# Substitutions in a nanobody against a Micrococcales metalloprotease

The target was a metalloprotease from Micrococcales, possibly a single domain of it.

Target sequence: MKLTIIRAGGIAGIVARTELDQQALPKSAAKDFAGEVSRARLSDQPPPPPDVPRPDTQLYELNLEWTGREVTARYTDDSLPEDVRLLVAWVDSRPERVESIEL

Starting nanobody, numbered sequentially along the chain: QVQLVESGGGLVQAGGSLRLSCAASGFTLSRYIVGWYRQAPGKQRELVAAIIHNGHAAYADFVEGRFTISRGNAKNTVYLQMNSLSVEDTAVYYCATGLIRAISLGPDYWGQGTQVTVSS

Predicted complex (target, then binder):
């Protein structure tokens, strides 16, 4: 299981990418990761964000990959569910995450 | 108080080099995205380069390999080495910071800017 988080719209012109592969985690953390993903309910696809986001609106895209499956969910600051925010915060706490940026 | 101070700007002839510094006080830069931006008179501020905590860096296409962003973690400072400067690089240069984890709610911390003037 691999989660990719893409963030845009914060610092102008920067797209931030955070990746976490479950196989890079210790067994206890891998279990916790699965729990956070399950609580986030990414497959329950919330309504899409507005077509015209505000200039200062942070955009999120979460892509979850398993063997043979992929789910993509998109949010704004205004639409970010609490359990998705907790998943993002948990991933951001992990040293095993891989981070990069694009202009 | 969070504060960013740019330095190293000045007058330079075309083809010359400058090294800009962005020094932080009141917080540790090593956890932040640091971006260099520039603004020429009558133009919009544009992103030049950015660097994250792990040293991964990205550059605007117009940089064309001439600039290098780097971290001096021991000095809580980010640098922009600018080589092969041209008149088109004349602008006020700003550094700015944010957190990847908090970029949705993170305040944009901006320095006051440093002038770079390239003469032909």
């Amino acid at each position: 299981m691999k989660l990719t988080i893409i963030r845009a719209g914060g610092i102008a012109g920067i797209v931030a990418r955070t990746e976490l592969d479950q196989q890079a985690l210790p067994k206890s953390a891998a279990k916790d990761f699965a729990g956070e993903v399950s609580r986030a309910r990414l497959s329950d696809q919330p309504p899409p964000p507005p077509d015209v986001p505000r200039p200062d609106t942070q955009l999120y895209e979460l892509n979850l990959e398993w063997t043979g499956r992929e789910v993509t969910a998109r949010y704004t600051d205004d639409s970010l569910p609490e359990d998705v925010r907790l998943l993002v915060a948990w991933v951001d706490s992990r040293p095993e995450r891989v981070e990069s940026i694009e202009l | 108080q969070v504060q960013l101070v740019e330095s190293g700007g000045g007058l330079v002839q075309a083809g010359g080099s400058l090294r800009l510094s962005c020094a932080a006080s009141g917080f540790t830069l090593s956890r932040y995205i640091v971006g260099w931006y520039r603004q020429a008179p009558g133009k919009q501020r544009e992103l030049v380069a950015a660097i994250i905590h792990n040293g991964h860096a990205a550059y605007a296409d117009f940089v064309e390999g001439r600039f290098t962003i780097s971290r001096g973690n021991a000095k809580n400072t980010v640098y922009l080495q600018m080589n092969s400067l041209s008149v088109e690089d004349t602008a006020v240069y700003y550094c700015a910071t944010g957190l990847i984890r908090a970029i949705s709610l993170g305040p944009d911390y901006w320095g006051q800017g440093t002038q770079v003037t390239v003469s032909s």

All structures and effects on binding described here were computed rather than measured.

(1) Ile52Arg+Ile103Thr was predicted to weaken binding greatly. In the starting nanobody, the first template, Ile52 of CDR2 lay against target strand residues Glu99, Ser100 and Ile101, and Ile103 of CDR3 against target Arg7. The mutant could not be placed reliably. Either loss of a hydrophobic side chain could have been responsible.

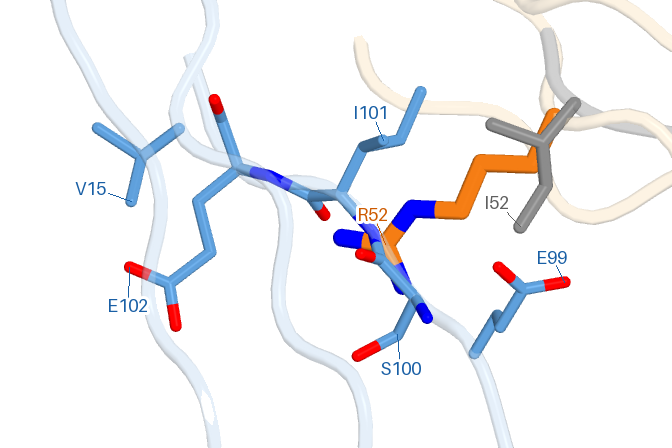
Ile52Arg overlaid on the template pose near target Glu99, Ser100 and Ile101, with the old side chain gray, the new one orange and target residues blue. Only one of the repeated predictions is pictured each time, with dashes for its possible hydrogen bonds; the text follows the consensus of the predictions, so the two can differ.

(2) Ile52Gln+Asp108Thr was predicted to impair binding. No dependable pose emerged. Binder Asp108 had made no steady target contact, so the polar glutamine at the packed position 52 was the likelier cause, although it was not tested alone.

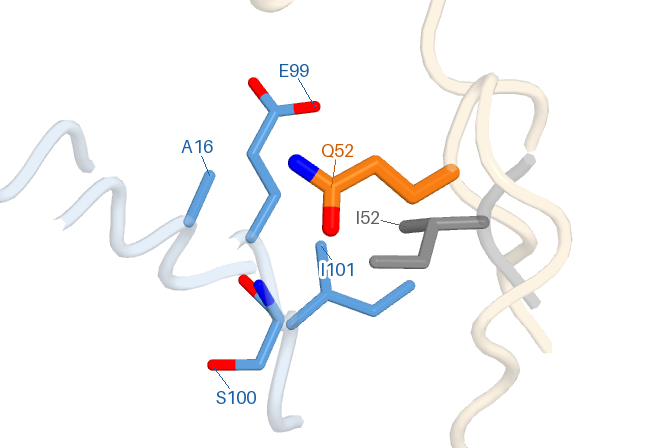
Ile52Gln with target Ala16, Glu99, Ser100 and Ile101.

(3) Ala58Leu was predicted to be very harmful. Binder Ala58 in CDR2 had nestled against target Ile101, Glu102 and Leu103, whereas the mutant had no well-defined placement. Leucine preserved the nonpolar character, which suggested that its size was the problem.

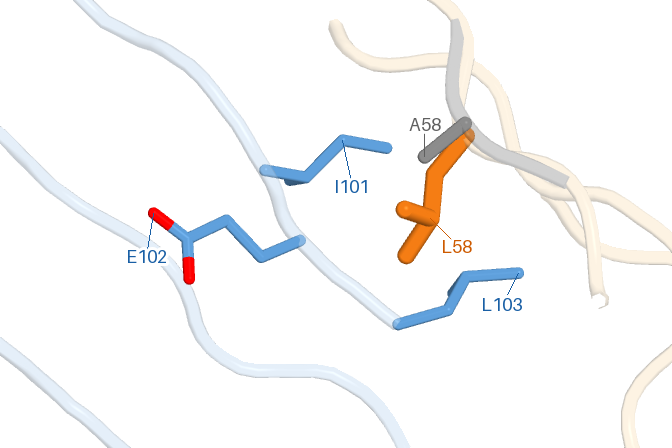
Ala58Leu overlaid on the template pose beside target Ile101, Glu102 and Leu103.

(4) Ala50Tyr severely impaired predicted binding. Binder Ala50 in CDR2 had only grazed target Ile14, Ile101 and Leu103. The mutant's pose was uncertain, but the space beneath these hydrophobic residues was probably too small for an aromatic ring.

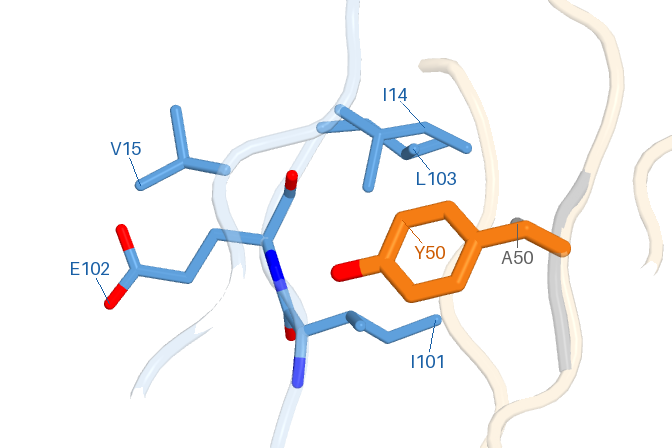
Ala50Tyr overlaid on the template pose near target Ile14, Ile101 and Leu103.

(5) Ile52Met+Ile100Leu was predicted to weaken binding. Both binder isoleucines had rested on target Glu99, with Ile100 of CDR3 also meeting target Ala16. The mutant gave no reliable complex despite remaining hydrophobic, suggesting that isoleucine's β-branched shape mattered at one or both sites.

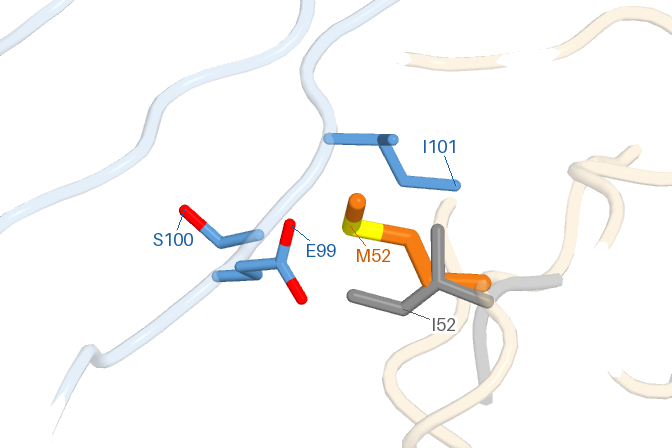
Ile52Met with target Glu99, Ser100 and Ile101.

(6) Arg101Asn was predicted to strengthen binding, and this mutant became the template. Like the arginine, binder Asn101 in CDR3 lay against target Asp92. Binder Ile33 gained contact with target Ile14, while binder Ile100 left target Ala16 and the binder Ser104 backbone lost its hydrogen bond to target Gln58. These contacts did not clearly explain the gain, though a neutral side chain may have better suited the neighborhood of target Arg7 and Arg97.

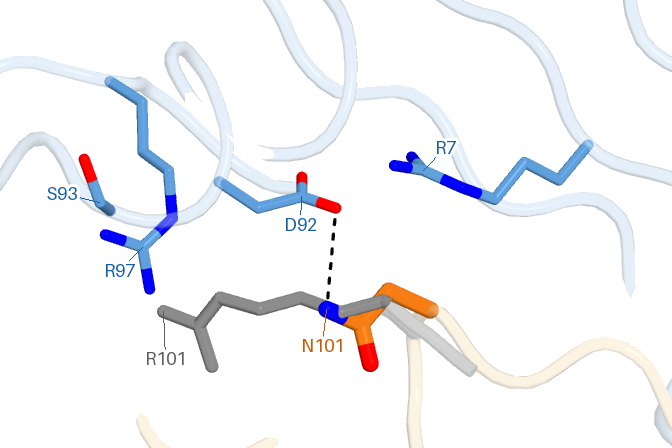
Arg101Asn with target Arg7, Asp92, Ser93 and Arg97.

(7) For Ile52Gln+His53Ile, the prediction was much weaker binding. In the template, binder Ile52 had covered the target strand and binder His53 had hydrogen-bonded to target Glu99. The mutant lacked a credible pose. An isoleucine side chain cannot form that bond, which may have compounded any cost of glutamine at position 52.

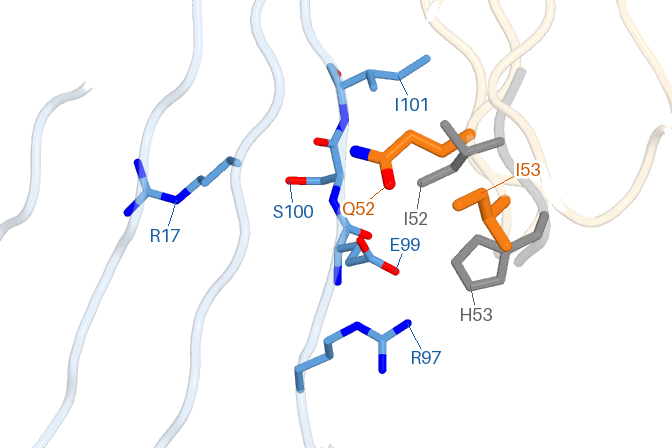
Ile52Gln+His53Ile overlaid on the template pose near target Arg97, Glu99, Ser100 and Ile101.

(8) Ala58Tyr+Ile103Thr was predicted to be highly harmful. Binder Ala58 had fitted against target residues 101 to 103, and binder Ile103 had touched target Asp77 in this template. The mutant's placement was unresolved. Crowding at position 58 was plausible, as with leucine, but the threonine may also have contributed.

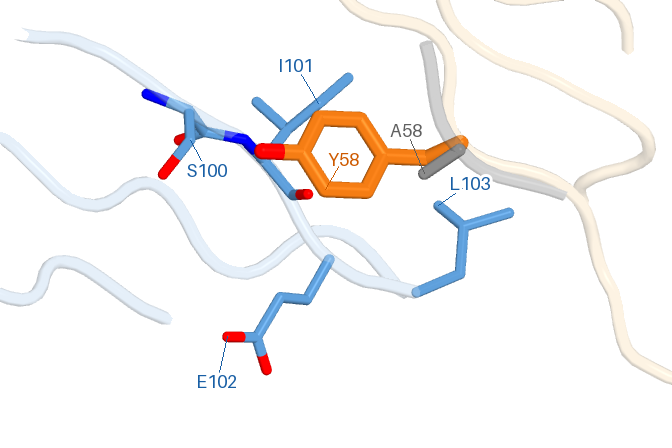
Ala58Tyr overlaid on the template pose beside target Ser100, Ile101, Glu102 and Leu103.

(9) Ala58Tyr+Ile103Lys was predicted to impair binding severely. The same template contacts were at stake, and again no trustworthy pose was found. Similar results with two different residues at binder position 103 pointed toward the shared tyrosine without isolating it.

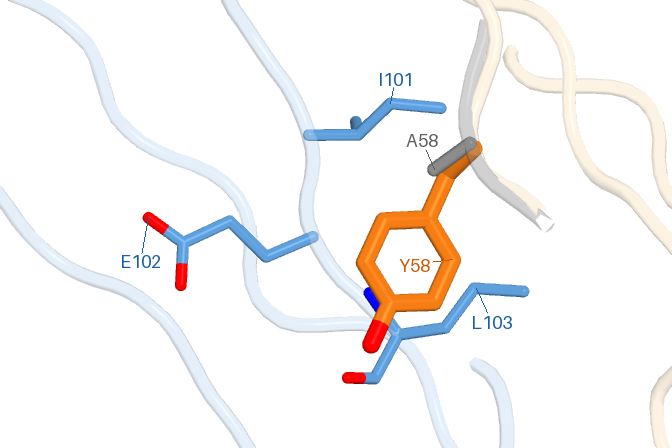
Ala58Tyr overlaid on the template pose beside target Ile101, Glu102 and Leu103.

(10) His53Tyr+Ser104Gly was predicted to improve binding, and both substitutions entered the template. Binder Tyr53 kept the hydrogen bond to target Glu99 and also packed against that residue. Binder Ser104 had merely brushed target Gly9, Gly10 and Gln58, whereas the Gly104 backbone hydrogen-bonded to Gln58, perhaps aided by glycine's flexibility. Binder Arg31 in CDR1 gained packing and a salt bridge with target Asp92, although it also approached the like charge of target Arg7. Neither substitution could be credited alone.

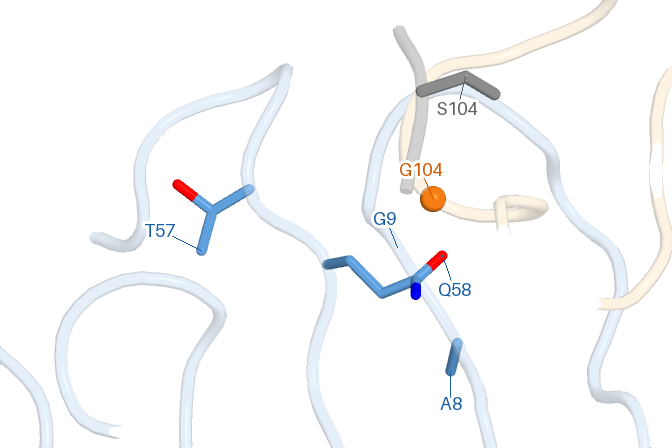
Ser104Gly, with the earlier binder overlaid on the new pose, near target Ala8, Gly9, Thr57 and Gln58.

(11) Arg31Asn+Asn54Tyr sharply weakened predicted binding. Binder Arg31 had formed salt bridges with target Asp92 and Glu99, and binder Asn54 had hydrogen-bonded to the backbone of that glutamate. The mutant could not be positioned with confidence. Loss of the positive charge, a bulky ring replacing the small amide, or both could have accounted for this.

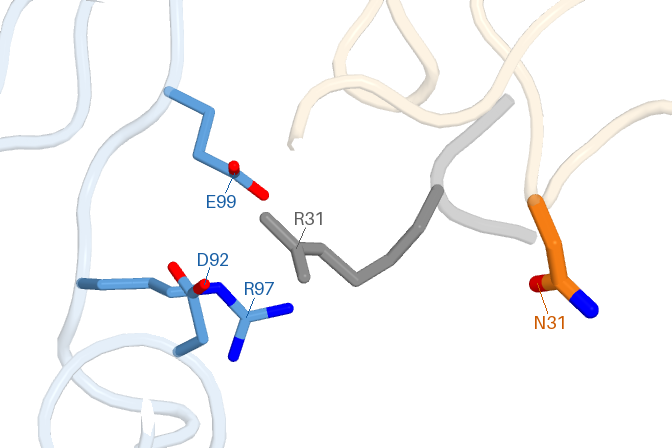
Arg31Asn overlaid on the template pose near target Asp92, Arg97 and Glu99.

(12) Arg31Thr+Gly104Ser was predicted to be harmful. Short, neutral Thr31 in the binder made no lasting target contact, so both salt bridges disappeared. Binder Ser104 only skimmed target Gln58, without the backbone hydrogen bond. Any relief of repulsion from target Arg7 and Arg97 apparently did not offset these losses.

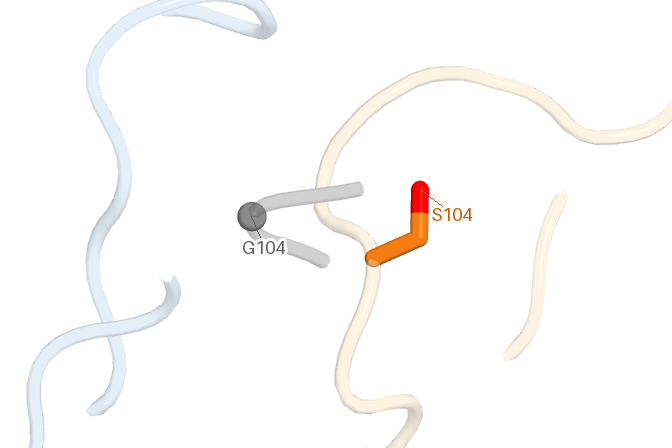
Gly104Ser, with no target residue close enough to be drawn.

(13) Ala58Glu+Ile100Val was predicted to weaken binding greatly. No reliable complex was obtained. In the template pose, glutamate would have brought bulk and negative charge beside target Glu102, while valine would have offered less surface to target Ala16 and Glu99. Their effects could not be separated.

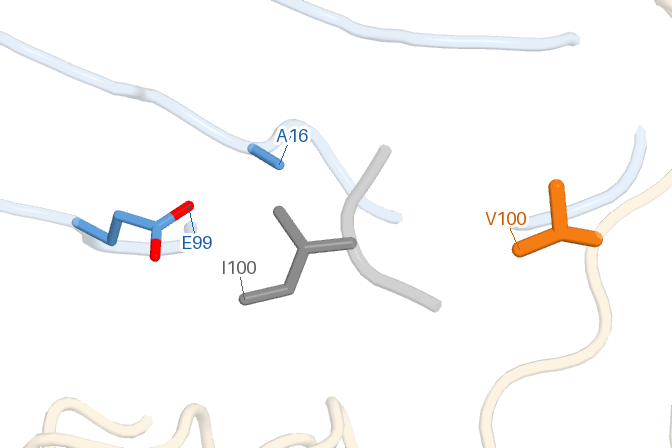
Ile100Val overlaid on the template pose beside target Ala16 and Glu99.

(14) Asn101Arg+Gly104Ser, which restored two starting residues, was predicted to impair binding. Both binder positions retained backbone hydrogen bonds to target Gln58. Binder Arg101 formed a salt bridge with target Asp92 but came close to target Arg97, and binder Arg31 lost its own bridge to Asp92. The two binder arginines may have competed for one carboxylate, although the serine could also have contributed.

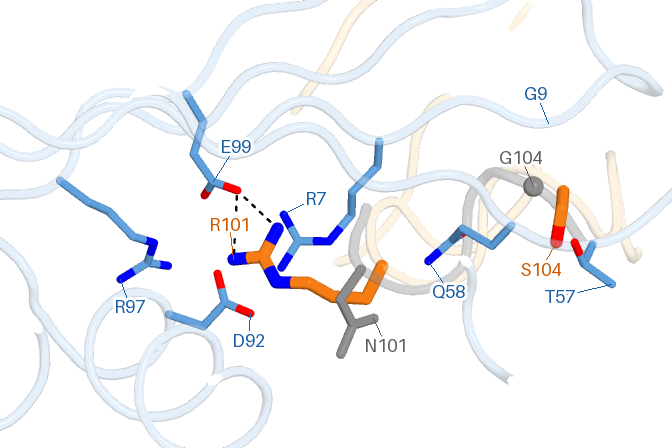
Asn101Arg+Gly104Ser with target Arg7, Gln58, Asp92 and Arg97.

(15) Ile100Tyr+Ile103Lys was predicted to be very harmful. Binder Ile100 had contacted target Ala16 and Glu99, while binder Ile103 had lain against target Arg7 and Ile14, with its backbone hydrogen-bonded to target Gln58. The mutant had no convincing pose. Tyrosine may have been too large, and lysine may have been repelled by target Arg7.

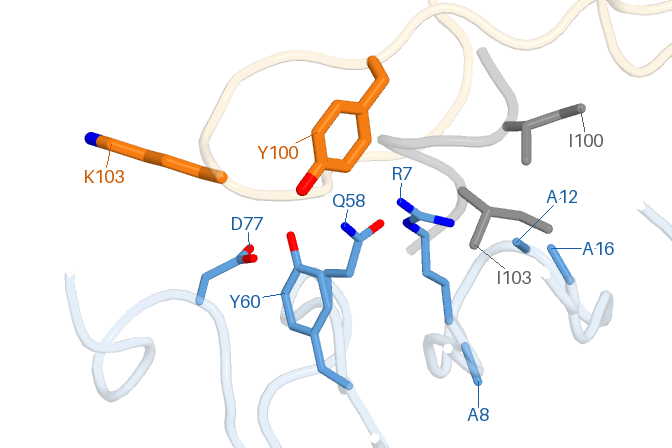
Ile100Tyr+Ile103Lys overlaid on the template pose near target Arg7, Ala16, Gln58 and Asp77.

(16) Ile33Val+Tyr59Phe was predicted to be helpful, and both substitutions were retained. Binder Ile33 in CDR1 had packed against target Ile14 and Ile101, whereas the smaller valine only grazed Ile14. Binder residue 59 in CDR2 made marginal contact with target Leu103 with or without its hydroxyl. The contacts did not explain the gain.

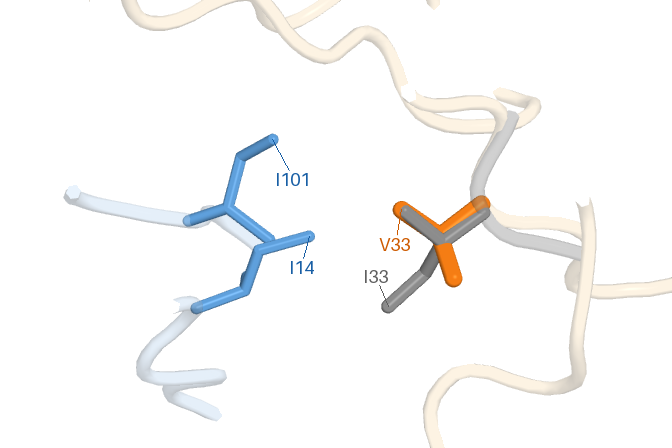
Ile33Val with target Ile14 and Ile101.

Mutant 16 was the best design overall, carrying Ile33Val+His53Tyr+Tyr59Phe+Arg101Asn+Ser104Gly. It was predicted to bind far better than the starting nanobody, and its interface was modelled with moderate confidence.

Final sequence: QVQLVESGGGLVQAGGSLRLSCAASGFTLSRYVVGWYRQAPGKQRELVAAIIYNGHAAFADFVEGRFTISRGNAKNTVYLQMNSLSVEDTAVYYCATGLINAIGLGPDYWGQGTQVTVSS

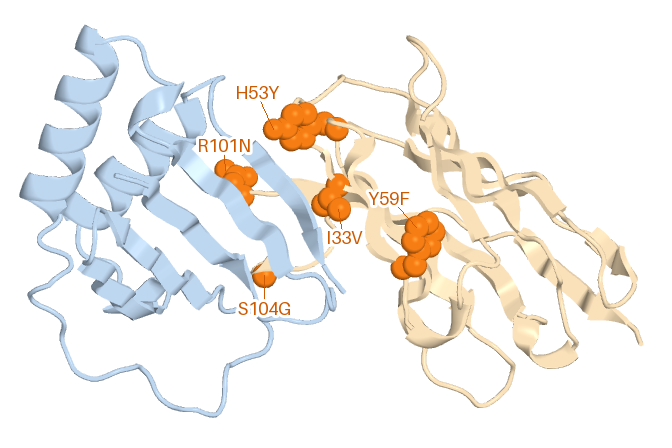
The final complex, with the target pale blue, the binder pale orange and side chains that differ from the start as orange spheres.

The predictions favored a CDR2 fitted closely to target residues 99 to 103. This meant β-branched, hydrophobic Ile52 and small Ala58 for packing, Tyr53 and Asn54 for hydrogen bonds to target Glu99, and His56 for one to the backbone of target Ile101. In the binder framework, Tyr37 hydrogen-bonded to the backbone of target Ala12, and Leu47 covered target Gly13, Ile14 and Leu103. Binder positions 37, 47 and 56 were never varied.

In CDR3, the predictions favored Ile100 against target Ala16 and Glu99, Ile103 against target Arg7, Ile14 and Ala16, neutral Asn101 and flexible Gly104. The backbones of binder residues 101, 103 and 104 hydrogen-bonded to target Gln58, and that of Gly104 also to the target Gly10 backbone. In CDR1, a long, positive Arg31 bridged target Asp92 and Glu99.

The predictions disfavored bulk at binder positions 50 and 58 and arginine at 101, each tested alone. Every mutant that replaced binder Arg31, Ile52, Asn54, Ile100 or Ile103 was also predicted to bind less well, although those substitutions were only tested in pairs.